How does a protein grip a surface where polar side chains, loop backbone and oily aromatic rings lie side by side? Burying the rings pays, but every polar group stripped of water needs a new partner. That is the problem at this site on ribosome-binding factor A from a Deltaproteobacteria bacterium, and our binder is a nanobody. The structures here are models, so every effect on binding is a prediction, not a measurement.

The target: MSKLRAKRVSDLIKEETARIIQKNIKDPRVGFTTVTGAEVSSDLRYAKIFYTVFGDESVREGTREGLKSAKPYIRRELAKIMSTKVVPHLTFVYDISIERGQRLEDLINRTTTDEND

The starting nanobody: QVQLQESGGGLVQAGESLRLSCAASGGTSSLIVMGWFRQAPGKEREFVASILVSNGFTYAMDFVKGRFTISRDNSKNTLYLQMNSLKPEDTAVYYCAALKGPRWPAAVRSYDYWGQGTQVTVSS

Structure prediction before any mutation:
């Protein structure tokens, strides 16, 4: 698969997965979720969906479980919009890069070192 | 155009409760998140709590956790903030806010629509 086609498929998966989570997932464990990226395997059989969640560790854990439970539904919704013969199986991967950036900025800008949640 | 109108503010004694309401009208079907913010005199507007419209997920900041409960009545397009065990530190103008896109729910700049605010004053 060419680099341009791989990027287009990954961008489509990223954008449509974000929309499905935002609009269609009814599981109350799923918190404020941002899809930050996607990577697709060369054979289109597997995709990693990178995400972050606003909240503490319990919110992140609940969201992880909710997204795991929603994989078959999300894959089915992706199948409706993908032009490929193969629709990838999904793995959700928490993206800690956003959280680290925010934490570092907080430490630089504050006089306290407390951390909660 | 979405319009938000707060009500339910007032003067109460420490330890008492208040329930704030926010009536939403206009194109409300596009809303993703609704939330409450507050602004104390001389302070910046700060996030209090939010709710996801799609699934009812809620989040509240630690300084109000266990005391404040956010909820929404879908049939009336009304957001609520139940405030229990009020403290003088909770004195502020409380704002209802709403957003359409997948943005960070605690950031003031994320919100597309704001109400006019309702004053809550807690005396000791």
């Amino acid at each position: 698969m060419s680099k341009l086609r791989a990027k287009r498929v990954s961008d489509l998966i990223k954008e449509e997965t974000a929309r499905i989570i935002q609009k269609n997932i009814k599981d109350p464990r799923v918190g404020f979720t941002t899809v930050t990226g996607a990577e697709v395997s060369s054979d289109l059989r597997y995709a990693k969906i990178f995400y972050t969640v606003f909240g503490d560790e319990s919110v992140r854990e609940g969201t992880r479980e909710g997204l795991k439970s929603a994989k078959p539904y999300i894959r089915r919704e992706l199948a409706k919009i993908m032009s490929t013969k193969v629709v990838p199986h999904l793995t959700f991967v928490y993206d800690i890069s956003i959280e680290r950036g925010q934490r570092l900025e907080d430490l630089i800008n504050r006089t306290t070192t407390d951390e909660n949640d | 155009q979405v319009q938000l109108q707060e009500s339910g503010g007032g003067l109460v004694q420490a330890g008492e409760s208040l329930r704030l309401s926010c009536a939403a009208s206009g194109g409300t079907s596009s809303l993703i998140v609704m939330g409450w913010f507050r602004q104390a005199p001389g302070k910046e507007r700060e996030f209090v709590a939010s709710i996801l419209v799609s699934n009812g997920f809620t989040y509240a900041m630690d300084f109000v956790k266990g005391r404040f409960t956010i909820s929404r009545d879908n049939s009336k397009n009304t957001l609520y903030l139940q405030m229990n065990s009020l403290k003088p530190e909770d004195t502020a103008v409380y704002y209802c806010a709403a957003l359409k896109g997948p943005r960070w729910p605690a950031a003031v700049r994320s919100y597309d629509y704001w109400g006019q605010g309702t004053q809550v004053t807690v005396s000791s």

Numbering runs sequentially along each chain, with no antibody scheme. On the target, the site follows a helix end (Ile21 to Lys23) through a loop (Ile25 to Phe32) into a strand, and includes a second loop around Phe54. Mutations are always in the binder, and each candidate is built on the current lead and compared with it.

We begin with S50V, N55W and W104Q. In CDR2, Ser50 touches target Phe32, and Asn55 hydrogen-bonds to the backbone of target Asp27 and Val30. In CDR3, Trp104 lies against target Phe54. Keep or toss? Toss: predicted binding is far worse. No reliable pose emerges. Tryptophan may be unable to reproduce asparagine's backbone bonds, but any of the mutations could be responsible.

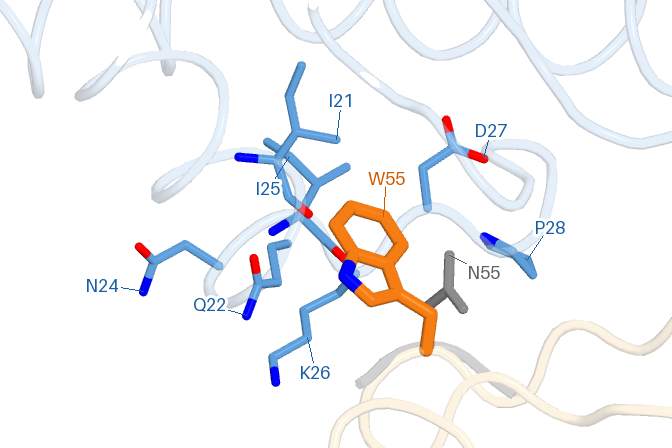
N55W laid onto the earlier pose near target Lys26, Asp27 and Pro28, with the old side chain gray, the new one orange and target residues blue. Throughout, dashed lines are the polar contacts of just the one model drawn; some don't hold up in repeat predictions, and the text doesn't count them.

Take I32P, S54H, W104Q and P105R. Ile32, in CDR1, contacts target Gln22 and Lys23, while Ser54 grazes that region. Trp104 meets target Phe54, and Pro105 meets both target phenylalanines. Better binder, worse or equivalent? Much worse, by prediction, and the model cannot place it with confidence. Moving prolines may reshape the loops, and arginine puts a charge beside oily rings.

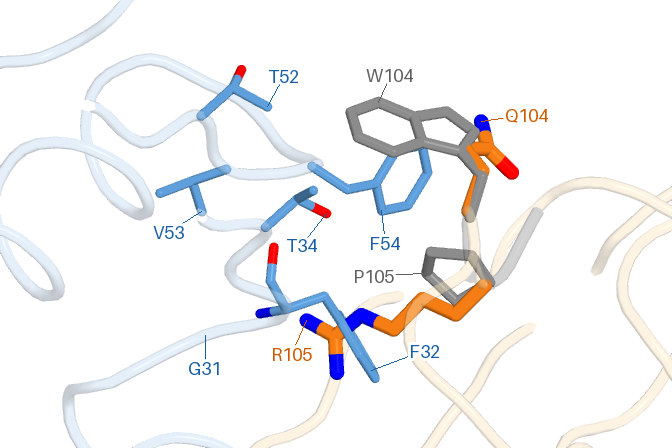
W104Q and P105R laid onto the earlier pose near target Phe32 and Phe54.

Now consider L52R, G101S, P102L and R103L. Leu52 rests on target Gly31 and Phe32, Pro102 touches target Gln22, and the other two have no steady partner. Is this bad news for binding? No, predicted binding rises greatly, and this becomes the current lead.

Arg52 still lies against target Phe32 but also hydrogen-bonds to the backbone of target Ile21, Ile25, Val30 and Gly31. Leu102 contacts target Gln22, Phe32 and Thr33, and its backbone bonds to Gln22. Ser101 and Leu103 only skim the surface. Arginine's fan of donors suits backbone carbonyls, and replacing proline frees a backbone NH. Both plausibly help, though neither is tested alone.

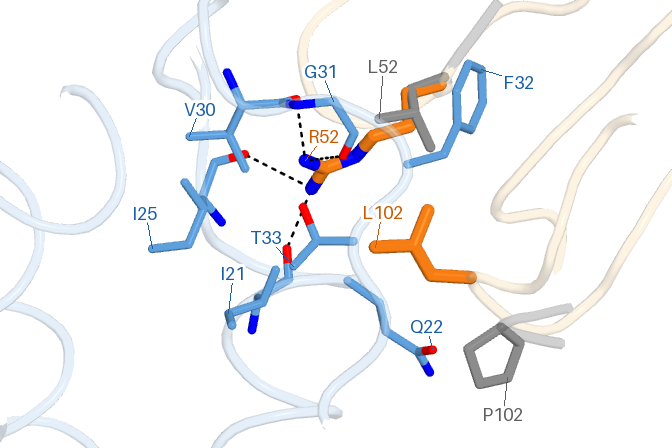
L52R and P102L with target Ile21, Gln22, Ile25 and Val30 through Thr33.

Try V33I with Y59L. Val33 touches target Phe32, and Tyr59 spans target Phe54, Gly55 and Val59. The predicted consequence? Decline, and a steep one. Ile33 keeps its contact, but Leu59 reaches only the target's phenylalanines. Binder Phe47 loses target Phe54, and Leu102's backbone bond shifts from target Gln22 to Thr34. Leucine may be too short to replace the ring.

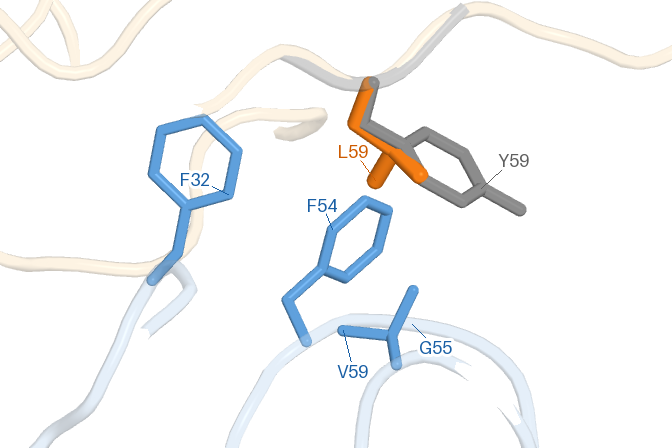
Y59L, with the old binder laid onto the new pose, near target Phe32, Phe54, Gly55 and Val59.

Next come S54D, W104E and A106W. Ser54 brushes target Gln22, Ile25 and Lys26. Trp104 covers target Val53 and Phe54, and Ala106 also meets that ring. Tighter or looser? Far looser, the model predicts. Asp54 stays peripheral, Glu104 finds no steady partner, and Trp106 retains the ring contact. Leu102 loses target Phe32 and its bond to Gln22. Charge or bulk beside the aromatic patch may unsettle CDR3.

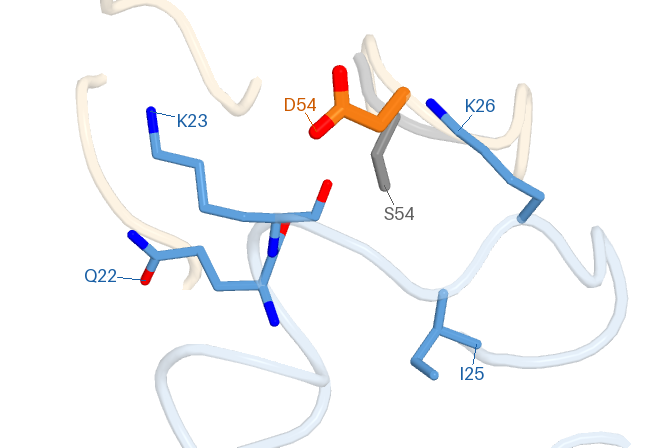
S54D near target Gln22, Lys23, Ile25 and Lys26.

What about W104N with A107L? Trp104 again starts against target Val53 and Phe54, while Ala107 has no lasting contact. Is this a stronger binder? No, it is predicted to be about equivalent, so the lead stands. Asn104 still meets target Phe54, Leu107 remains unengaged, and small gains elsewhere accompany the loss of Arg52's bond to target Ile25. The large indole appears dispensable.

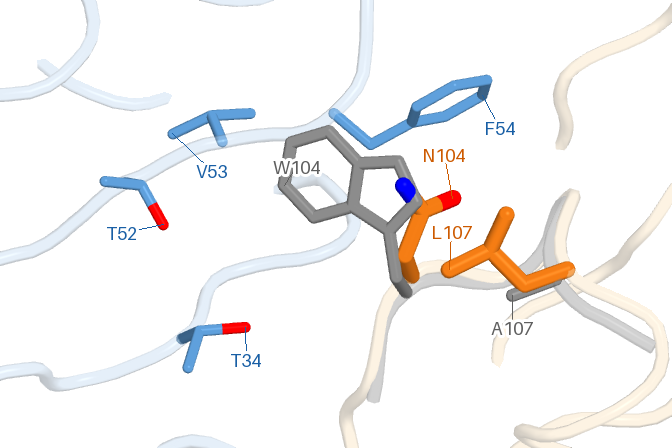
W104N and A107L near target Thr34, Val53 and Phe54.

Suppose W104N comes with I32V and S101K. Ile32 contacts target Gln22, Ser101 grazes it, and Trp104 sits as before. Keep or toss? Keep: predicted binding improves, and all three carry forward. Val32 and Lys101 touch what their predecessors did, Asn104 meets target Phe54, and binder Tyr59 gains target Phe32. These modest shifts do not reveal which mutation helps.

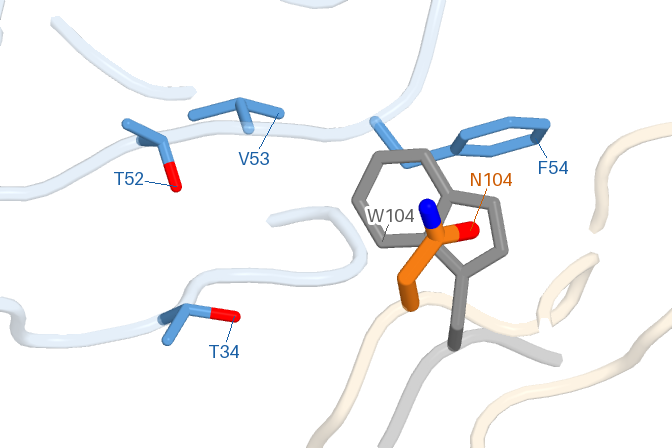
W104N near target Thr52, Val53 and Phe54.

Consider I51L and S54A. Ile51 only just reaches target Phe32, and Ser54 skims target Gln22, Ile25 and Lys26. Better, worse or equivalent? Better, by prediction, and both join the current lead. The new residues remain marginal, with Ala54 no longer reaching target Ile25. The contacts do not explain the gain, though both positions lie near Arg52 and might influence its loop.

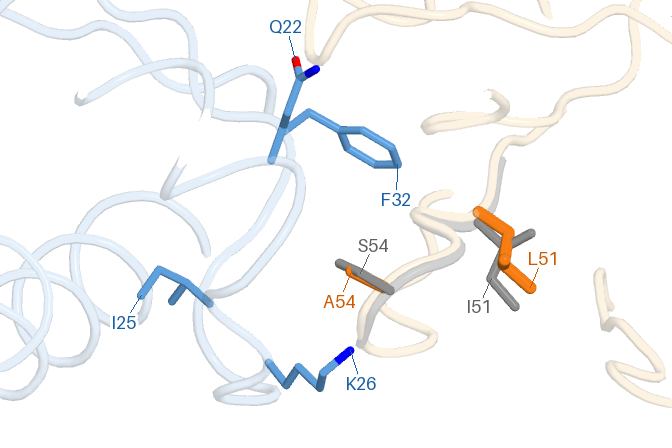
S54A and I51L near target Gln22, Ile25, Lys26 and Phe32.

Now take R52K, A54K, L103T and N104M. Arg52 bonds to the backbone of target Ile21, Ile25 and Val30. Ala54 brushes target Gln22 and Lys26, Leu103 brushes target Phe32 and Thr34, and Asn104 contacts target Phe54. Bad news? Yes, predicted binding suffers badly. Lys52 bonds only on the Val30 and Gly31 side of the target loop, Lys54 lies against target Lys23 and Lys26, and positions 103 and 104 withdraw. Lost bridging and neighboring like charges could both contribute.

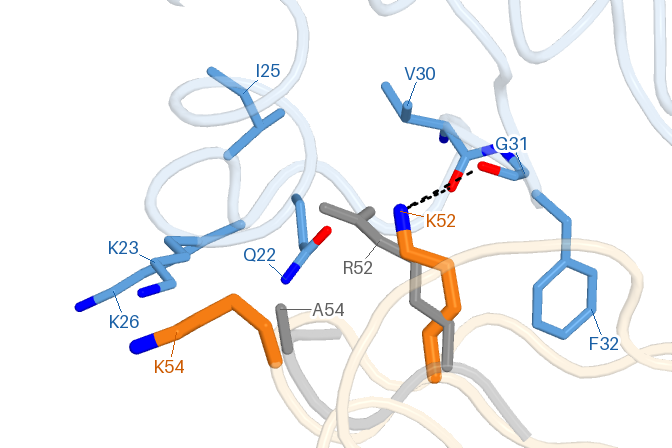
R52K and A54K near target Lys23, Lys26, Val30 and Gly31.

Here are A54S and F57Y. Ala54 lightly touches target Gln22 and Lys26, while Phe57 nestles against target Val30, Gly31, Phe32 and Val59. A verdict on the predicted effect? Decline, a large one. Ser54 resumes its light contacts, but Tyr57 loses both target valines. Since earlier leads carried Ser54, suspicion falls on the tyrosine, whose hydroxyl may fit poorly in this nonpolar niche.

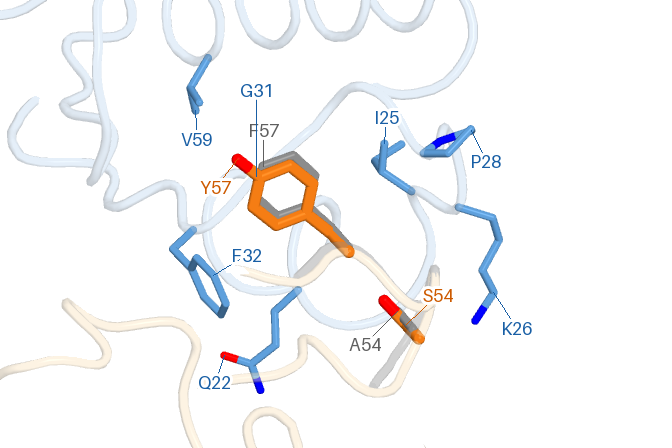
F57Y and A54S near target Lys26, Gly31, Phe32 and Val59.

Turn to R52Y with Y59G. Arg52 ties into the target's backbone, and Tyr59 covers target Phe32, Phe54 and Gly55. Tighter or looser? The prediction is much looser, with no dependable pose. Removing both the guanidinium and the ring at 59 probably weakens separate anchors at once.

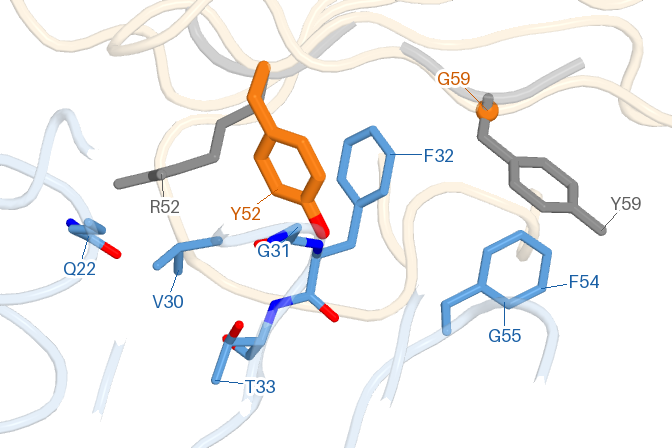
R52Y and Y59G laid onto the earlier pose near target Val30, Phe32, Phe54 and Gly55.

Pair R52Y with L51I instead. Leu51 grazes target Phe32, and Arg52 holds its backbone bonds. Stronger than the current lead? No, far weaker in the model. Ile51 behaves much like leucine. Tyr52 contacts target Gln22, Gly31 and Phe32 but bonds only to Ile21, and Leu102 loses its bond to target Gln22. Earlier leads tolerated Ile51, so the likelier cause is that a hydroxyl cannot replace arginine's spread of donors.

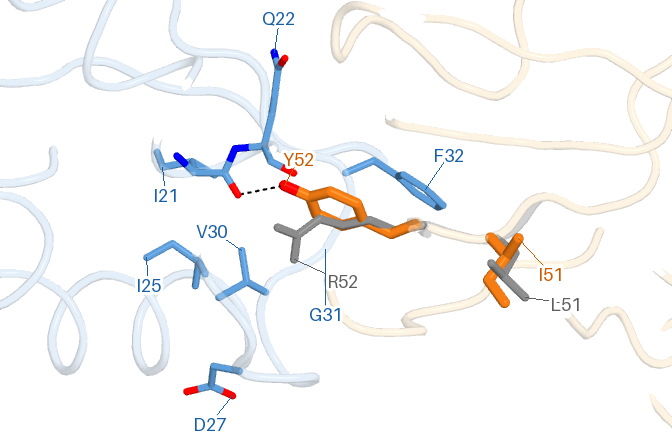
R52Y and L51I near target Ile21, Gln22, Ile25, Val30 and Phe32.

Consider T58S, K101L, L102I and P105N. Thr58 skims target Phe32 and Lys101 skims target Gln22. Leu102 contacts target Gln22, Phe32 and Thr33, and Pro105 meets both target phenylalanines. Keep or toss? Toss, as predicted binding falls sharply and the pose becomes uncertain. Isoleucine's branch near the backbone, or the loss of proline's rigid ring, may distort CDR3.

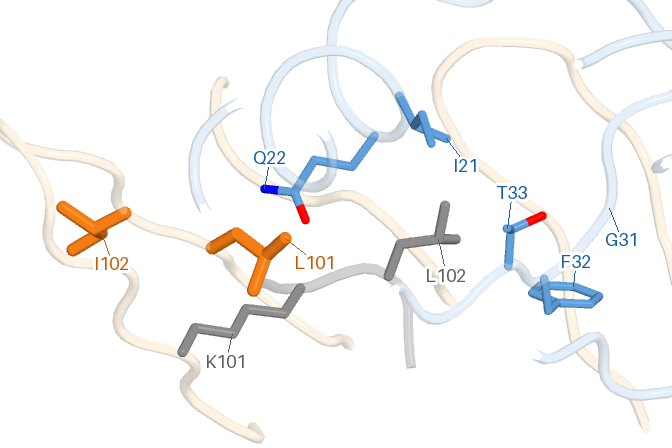
L102I and K101L laid onto the earlier pose near target Gln22, Phe32 and Thr33.

Try F57V, L102F and A106P. Phe57 fills the niche by target Val30 and Val59, Leu102 sits by target Gln22 and Phe32, and Ala106 touches target Phe54. Better, worse or equivalent? Far worse, we predict, with no trustworthy placement. All three remain nonpolar, which suggests that shape matters too: valine may leave a gap, phenylalanine may crowd, and proline may bend the loop.

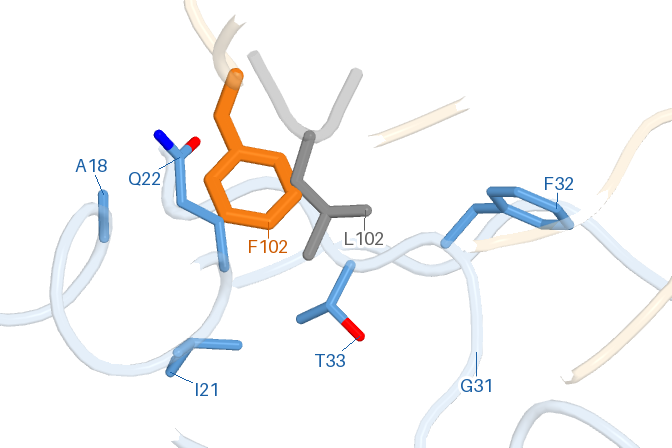
L102F laid onto the earlier pose near target Ala18, Ile21, Gln22 and Phe32.

Then there are N55T, Y59Q, K101E and L102E. Asn55 bonds to the backbone of target Asp27 and Val30, Tyr59 covers the target's phenylalanines, Lys101 grazes target Gln22, and Leu102 meets target Gln22, Phe32 and Thr33. Bad news? Yes, predicted binding drops greatly, and no convincing complex forms. Polar groups at 59 and 102 may be costly to bury, and threonine may miss asparagine's bonds.

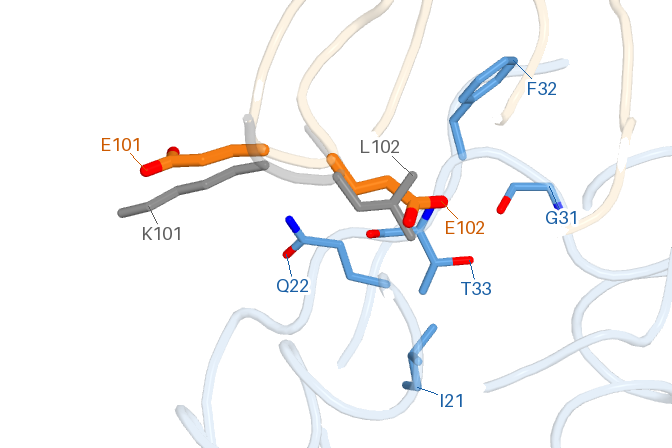
L102E and K101E near target Ile21, Gln22, Phe32 and Thr33.

Take R52K with K100E and L103R. Arg52 bridges the backbone of target Ile21, Ile25 and Val30. Lys100 brushes target Gln22, and Leu103 brushes target Phe32 and Thr34. The predicted effect? Decline. Lys52 bonds only to target Ile21, Glu100 stays marginal, and Arg103 disengages. CDR1 gains backbone bonds to target Lys23, but binder Phe47 and Tyr59 lose contacts with the target's Phe54 loop. Again lysine seems unable to span what arginine does.

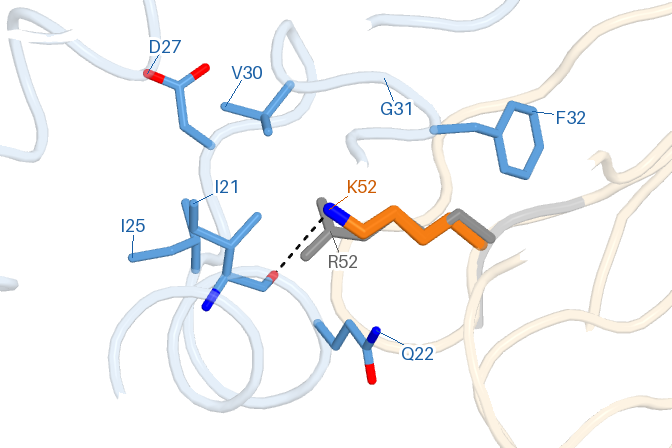
R52K near target Ile21, Ile25, Val30 and Phe32.

The best design overall is therefore the lead completed by I51L and S54A. It carries I32V, I51L, L52R, S54A, G101K, P102L, R103L and W104N, has a confidently modeled interface, and is predicted to bind far better than the start.

Its sequence: QVQLQESGGGLVQAGESLRLSCAASGGTSSLVVMGWFRQAPGKEREFVASLRVANGFTYAMDFVKGRFTISRDNSKNTLYLQMNSLKPEDTAVYYCAALKKLLNPAAVRSYDYWGQGTQVTVSS

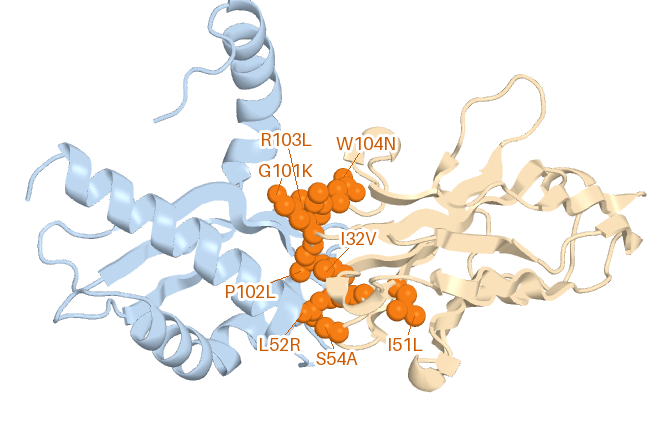
The whole final complex, with the target pale blue, the binder pale orange and side chains that differ from the start as orange spheres.

So what does this target want? The predictions favor hydrogen bonds to its backbone, from binder Arg52 to target Ile21, Ile25 and Val30, and from binder Asn55 to target Asp27 and Val30. They also favor closely fitted cover for target Phe32 and Phe54: phenylalanine at binder position 57, tyrosine at 59, proline at 105, and leucine at 102, whose backbone also bonds to target Gln22. Small residues suit binder positions 54 and 106, and asparagine suffices at 104.

The same predictions argue against lysine or tyrosine at 52, a hydroxyl or a smaller side chain at 57, shrinking 59, and charges beside the target's rings. Because the mutations always come in groups, each of these preferences remains an inference.